# Side chains at the interface of a minibinder and a RimI-like enzyme

The target is a ribosomal protein S18 acetylase RimI-like enzyme from Paenibacillus, possibly a single domain of it. The site spans loops, a tyrosine-bearing helix and strands rich in glutamate.

Target sequence: MEIRRAQTKDLELISELSEVWEKEDVTYGLKKNTTQYLQQYLNQELWVVTENEIVVGYLLGEVKSNNGLSVFKESDSLYFELEEIYVHPQYREQGFGTALLKRMIGEELTDRGIYRITVSTANKDWTKVMDFYNKNGFKTWTMTMFK

Starting minibinder, 94 residues: DDEVVLTLRVPRPRRGRRGRRRPVADIAPAEVEALIRRLVKQRRQVELLDVRAARRGDGFDVRVHLRRLYPIPKPALAYAKIAPQLQDQAQNTL

Co-folded model of the target and the binder:
Amino acid sequence: MEIRRAQTKDLELISELSEVWEKEDVTYGLKKNTTQYLQQYLNQELWVVTENEIVVGYLLGEVKSNNGLSVFKESDSLYFELEEIYVHPQYREQGFGTALLKRMIGEELTDRGIYRITVSTANKDWTKVMDFYNKNGFKTWTMTMFK
Amino acid sequence: DDEVVLTLRVPRPRRGRRGRRRPVADIAPAEVEALIRRLVKQRRQVELLDVRAARRGDGFDVRVHLRRLYPIPKPALAYAKIAPQLQDQAQNTL
């Protein structure tokens, strides 16, 4: 298992993974990521996890300035917005998703002095996703429900 | 379409930052509009086309007209996240 920043050569594979995610139909409103969309994250945060040199998952997000978010202190000048984390279904339950998240929050962001993180999800199995983040120290801030 | 109008409710600012609550009557709608402009400007995926705030009861009704700057594959999810964050930031900052 190797975790590294994505390169231009990875974008088509990440796009294909996001299409697998769309076709699973497990997240409300999810559409695949085009390579054009993903290219914008090469200068932000776009990471891959590989197994035997195969891209089996990705993480994307953005470091942002804290502008009055009520969950953070004014002295928390930066935070990371985690937008997507995904592992191919055939590679699930093998720790790849946890490894991506821990590399980002436990190493990369910590080394840069960034300790505050937000994540949003529209996964149809929200309790499973919430359990994943709760085990990693996240707390619920807001929830939107519909009928 | 690459445009959306968000409707926000910005309730009365909470006391706590400096120990004082500003009355809604002392906050001009233009001040709310200026704050929303600043907050939106820091988001790279959208552009602000217009913002209008009006007093209603103990707060403000705010209409935020946005244009998508990039092909966002999940625009409904992105806007569902942006709206509550703007409301939280505005209430916490005003």
């Amino acid at each position: 298992m190797e975790i590294r920043r994505a390169q231009t050569k990875d974008l088509e594979l990440i796009s294909e993974l996001s299409e697998v995610w769309e076709k699973e139909d497990v997240t409300y409103g999810l559409k695949k990521n085009t390579t054009q969309y993903l290219q914008q994250y090469l200068n932000q945060e776009l990471w891959v996890v590989t197994e035997n040199e195969i891209v089996v998952g990705y993480l994307l997000g953005e470091v942002k300035s804290n502008n009055g978010l009520s969950v953070f202190k004014e002295s928390d000048s930066l935070y990371f917005e985690l937008e997507e984390i995904y592992v191919h279904p055939q590679y699930r339950e093998q720790g790849f998703g946890t490894a991506l998240l821990k590399r980002m929050i436990g190493e990369e962001l910590t080394d840069r002095g960034i300790y505050r993180i937000t994540v949003s999800t529209a996964n149809k199995d929200w309790t499973k996703v919430m359990d994943f983040y709760n085990k990693n120290g996240f707390k619920t801030w807001t929830m939107t429900m519909f009928k | 379409d690459d445009e959306v109008v968000l409707t926000l409710r910005v309730p009365r600012p909470r006391r706590g930052r400096r120990g004082r609550r500003r009355p809604v009557a002392d906050i001009a709608p233009a001040e709310v509009e200026a704050l929303i402009r600043r907050l939106v400007k820091q988001r790279r995926q959208v552009e602000l086309l217009d913002v209008r705030a009006a007093r209603r009861g103990d707060g403000f009704d705010v209409r935020v007209h946005l244009r998508r700057l990039y092909p966002i594959p999940k625009p409904a999810l992105a806007y569902a996240k942006i709206a509550p964050q703007l409301q939280d930031q505005a209430q916490n900052t005003l």

The binder meets this site mainly through its second helix and the loops around its residues 44 and 73. All structures and binding outcomes here are computed predictions, not measurements. Each mutant is made from and compared with the template, the best design so far.

## 1. P84F

Is the P84F mutant predicted to bind better than the template?

Result: Yes, and it becomes the template. Proline at this position in the binder's second helix makes no lasting contact, whereas phenylalanine rests against target W141 and T142, probably covering surface that proline cannot reach. Elsewhere, binder P73 gains a backbone hydrogen bond with target K31, while binder K74 loses its bond to target N33.

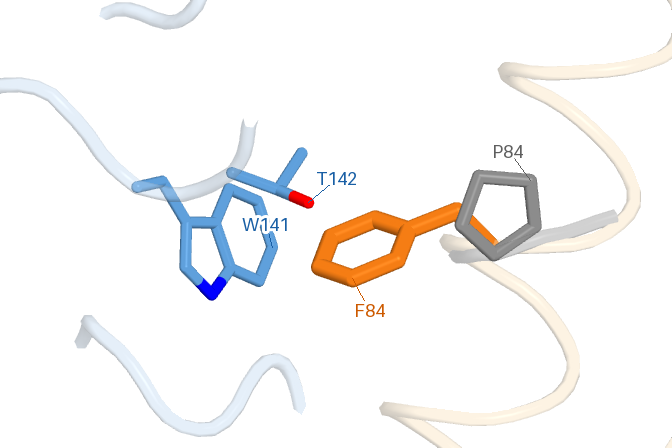
P84F, with the old side chain in gray, the new one in orange, and target W141 and T142 in blue. The close-ups each come from a single predicted structure, whose polar contacts are dashed; the text counts only contacts that most of the models share.

## 2. N92Q

Is N92Q expected to bind worse than the template?

Result: Yes, far worse. Binder N92, in the second helix, hydrogen-bonds to the backbone of target G68. Glutamine still lies against target G68 and S70 but loses that bond, suggesting that its extra methylene carries the amide out of position.

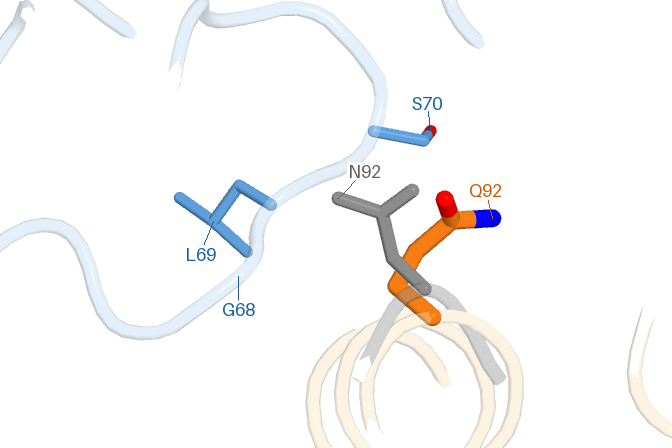
N92Q beside target G68, L69 and S70.

## 3. R44M

How does R44M fare against the template in the predictions?

Result: It fares far worse. Binder loop residue R44 hydrogen-bonds to target Q40 and forms a salt bridge with target E62. Methionine lacks the charge and hydrogen-bond donors for this, which may explain the drop. The mutant cannot be placed reliably on the target, so its contacts are unknown.

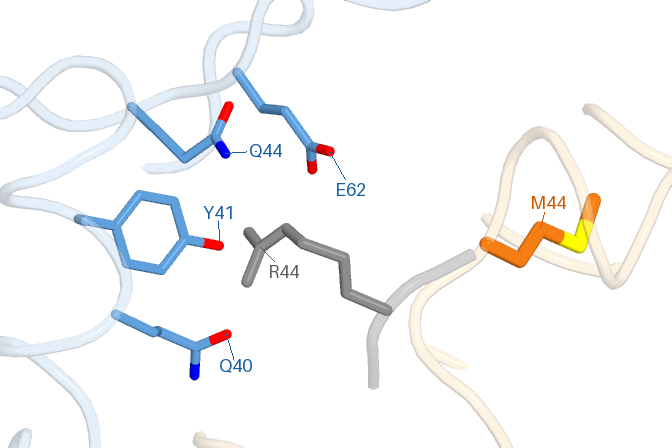
R44M laid onto the earlier design's pose, with target Q40, Y41, Q44 and E62.

## 4. L77V

Does L77V enhance, reduce or preserve predicted affinity?

Result: It reduces it. From the second helix, binder L77 leans on target S120 and T121, whereas valine only grazes target Y28 and A122. Valine is probably too short for the space, and it is also less suited to helices.

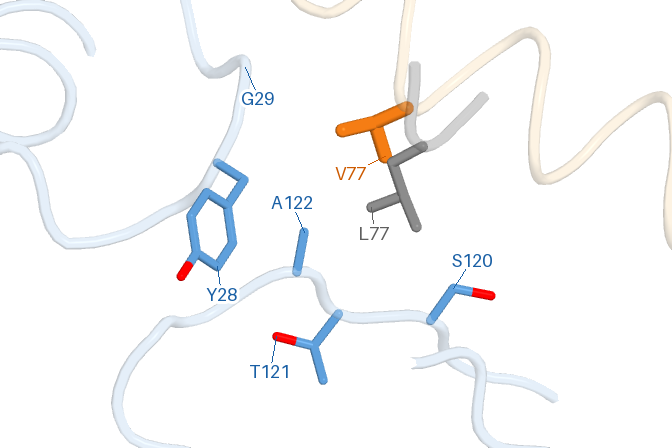
L77V among target Y28, G29, S120, T121 and A122.

## 5. D88N

Is D88N a predicted upgrade?

Result: No, a downgrade. Asparagine in the second helix keeps aspartate's hydrogen bonds to target S70 and its contact with target W141, so the local contacts do not explain the result. The missing charge may matter, as may the loss of a hydrogen bond between binder Q45 and target Y41.

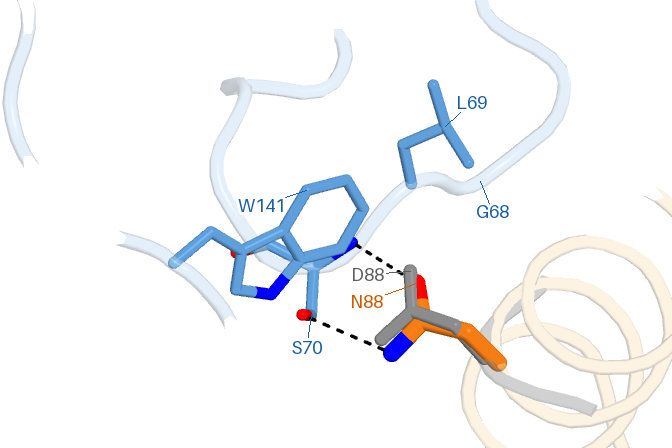
D88N with target G68, L69, S70 and W141.

## 6. D88Q

Does D88Q make a better predicted binder than the template?

Result: No, a poorer one. Glutamine still reaches target S70 and W141 but gives up the hydrogen bond to the S70 backbone, and binder Q89 loses its bond to target N67. Both neutral amides fall short, which suggests that aspartate's charge helps, although it forms no salt bridge in the model.

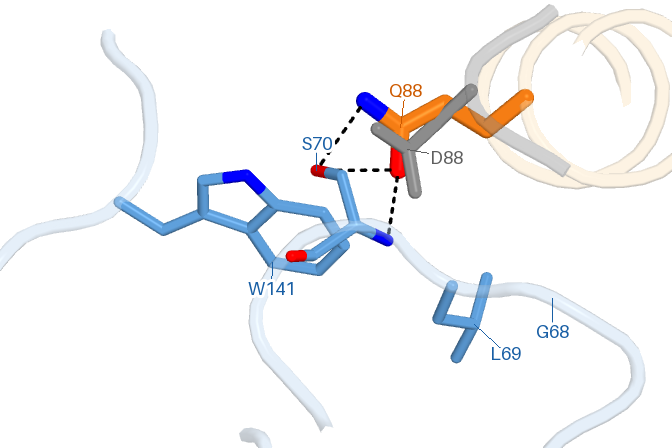
D88Q near target G68, L69, S70 and W141.

## 7. F84Y

Is F84Y modelled as a worse binder than the template?

Result: Yes, it is worse. Tyrosine keeps phenylalanine's contacts with target W141 and T142 and adds a hydrogen bond to W141, so the contacts offer no clear cause. Perhaps removing water from the hydroxyl costs more than the new bond repays.

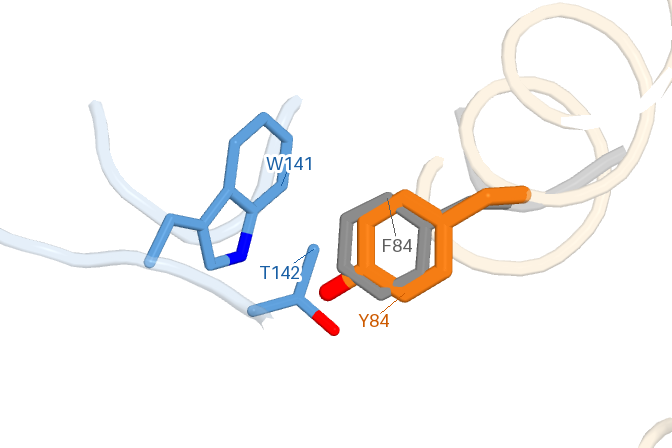
F84Y beside target W141 and T142.

## 8. Q45K and I72E

How is the mutant with Q45K and I72E predicted to fare?

Result: It fares better, and both loop replacements enter the template. Binder K45 keeps glutamine's hydrogen bonds to target Y37 and Y41 and adds a salt bridge with target E83, which binder K81 relinquishes. Binder I72 has no consistent contact, and E72 only brushes target Y37. The new charge pair is a plausible contributor, but neither replacement is tested alone.

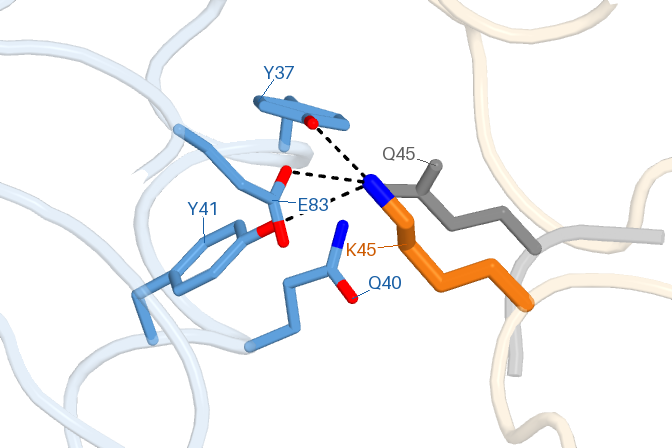
Q45K with target Y37, Q40, Y41 and E83.

## 9. P71L and P73D

Are P71L and P73D together predicted to raise affinity, lower it or leave it unchanged?

Result: They lower it greatly. In the binder loop, P73 sits against target Y37 and shares a backbone hydrogen bond with target K31, while D73 merely skims K31. Binder L71 loses proline's faint contact with target Y37, and binder K74 loses contacts with target E83 and E84. Removing both prolines may loosen the loop, though their effects cannot be separated here.

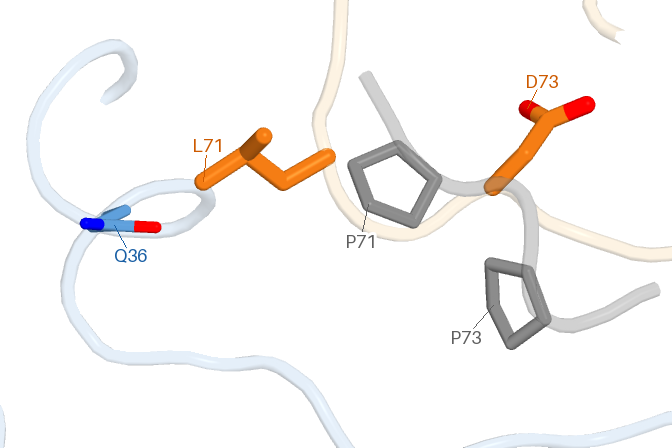
P71L and P73D near target Q36, with the old binder laid onto the new pose.

## 10. K81T and F84Q

Do K81T and F84Q amount to a predicted upgrade?

Result: No, more of a sidegrade, so the template stays. In the second helix, binder position 81 trades a salt bridge with target E81 for a hydrogen bond to target S120. Binder Q84 still meets target W141 and T142, as phenylalanine does. The replacements may each be harmless, or they may offset one another.

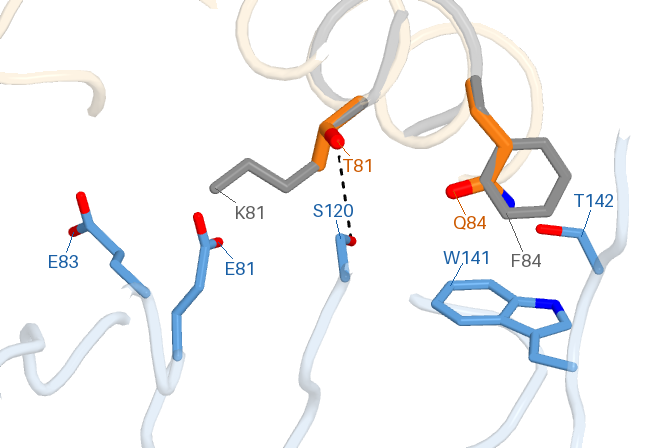
K81T and F84Q with target E81, E83, S120, W141 and T142.

## 11. F84P

Is the F84P version expected to bind better than the template?

Result: No, it is far poorer. Restoring proline removes this position's contacts with target W141 and T142, and binder P73 loses its backbone bond with target K31. This mirrors the first mutant and supports the inference that binder position 84 needs to reach the target.

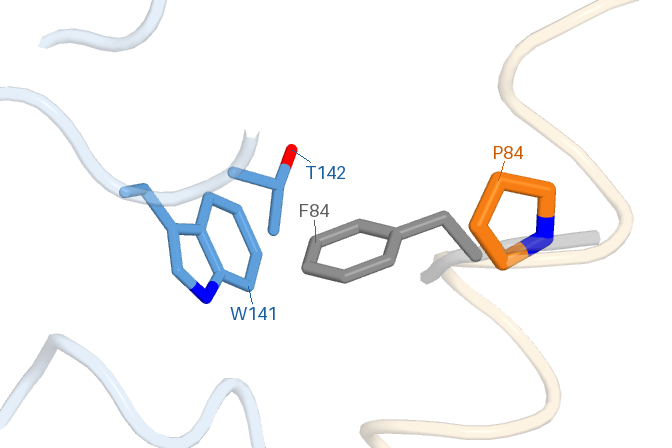
F84P near target W141 and T142.

## 12. P73G

Is P73G predicted to be worse at binding than the template?

Result: Yes, it is worse. Glycine loses proline's contact with target Y37 and the backbone bond with target K31, which it now scarcely meets. Binder K45 also loses its bond to target Y37. As with the mutant containing P73D, the loop probably misses proline's rigidity.

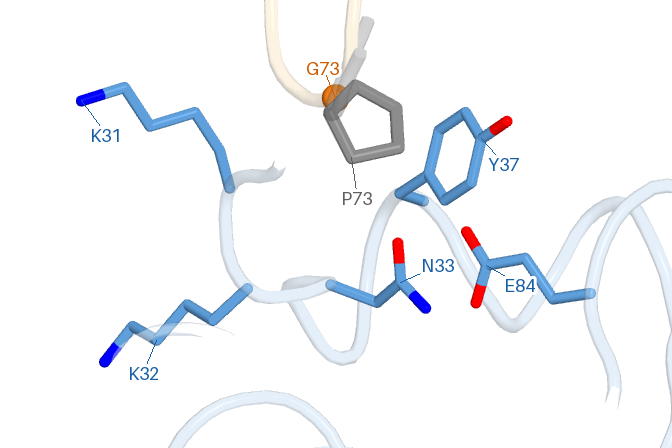
P73G among target K31, K32, N33, Y37 and E84.

## 13. K74N

How does K74N compare with the template in computed binding?

Result: It fares better and becomes the template. Binder K74 forms a salt bridge with target E84 and a hydrogen bond to the backbone of target E83. Asparagine instead bonds to the backbone of target Y28 and nestles against target G29 and L30, while binder E72 gains a hydrogen bond to target Y37. A short amide appears to fit this target loop well enough to outweigh the lost charge pair.

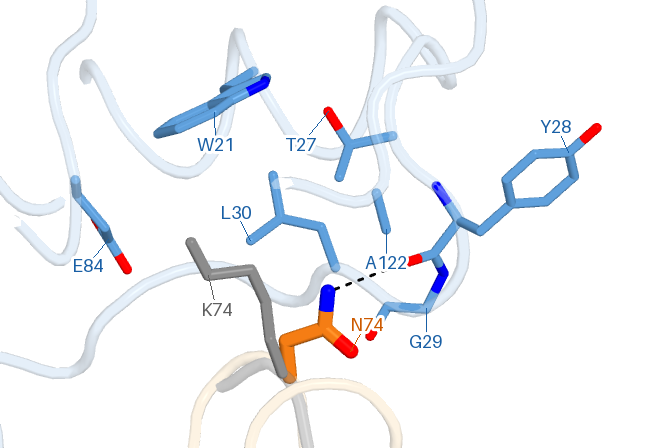
K74N with target residues including Y28, G29, L30 and E84.

## 14. R44K and Q85F

Is the pairing of R44K and Q85F predicted to be affinity-enhancing, reducing or neutral?

Result: Strongly reducing. In the template, binder R44 engages target Q40, Q44 and E62, and binder Q85, in the second helix, lightly touches target Y79 and E81. The mutant has no dependable modelled arrangement, so its contacts cannot be compared. Lysine may fail to reproduce arginine's hydrogen-bond geometry, but the phenylalanine could also be responsible.

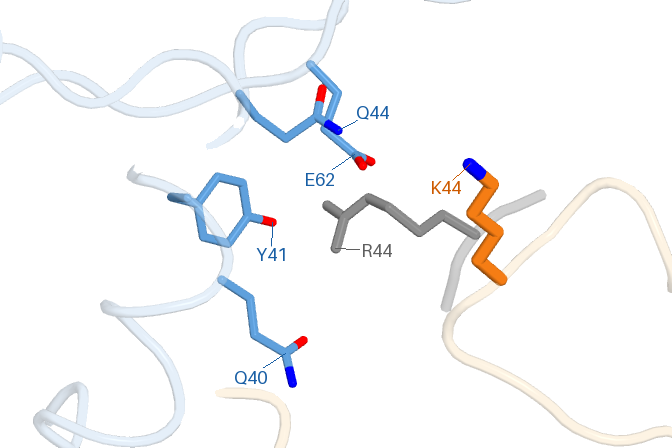
R44K with target Q40, Y41, Q44 and E62.

## 15. Q85H and Q89I

Is combining Q85H and Q89I an upgrade in the predictions?

Result: No, it is about level, and the template is unchanged. Binder H85 settles against target L69 and W141, where glutamine makes little contact with the target. Binder I89 stays against target N67, G68 and L69 but loses glutamine's hydrogen bond to the N67 backbone. The gain and loss may cancel.

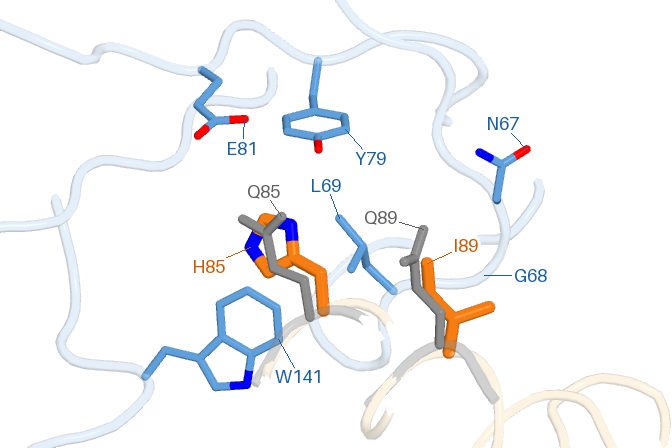
Q85H and Q89I with target N67, G68, L69, Y79, E81 and W141.

## What does this target want from a binder?

The best design is mutant 13, which carries Q45K, I72E, K74N and P84F. It is predicted to bind far better than the starting design, and its interface is modelled with confidence.

Final sequence: DDEVVLTLRVPRPRRGRRGRRRPVADIAPAEVEALIRRLVKQRRKVELLDVRAARRGDGFDVRVHLRRLYPEPNPALAYAKIAFQLQDQAQNTL

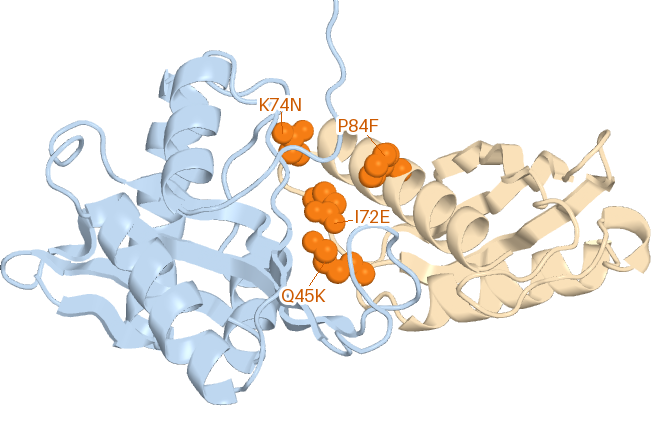
The whole final complex, with the target in pale blue, the binder in pale orange and side chains that differ from the start as orange spheres.

In the binder's loops, the predictions favor arginine at 44 facing target Q40 and E62, proline at 73 beside target K31 and Y37, and asparagine at 74 against the target backbone. They also favor lysine at 45, near target E83, together with glutamate at 72, though only as a tested pair.

Along the second helix, they favor leucine's reach at 77 and phenylalanine at 84 against target W141 and T142, with glutamine at 84 tolerated alongside K81T. Short polar side chains, aspartate at 88 and asparagine at 92, suit the target loop from G68 to S70. Binder positions 81, 85 and 89 accept some paired replacements.

The predictions argue against methionine at binder position 44, glycine at 73, valine at 77, proline or tyrosine at 84, a neutral amide at 88 and a longer one at 92, as well as the pairs P71L with P73D and R44K with Q85F. Overall, they favor side chains whose length and shape fit the site over simply adding hydrogen bonds or salt bridges.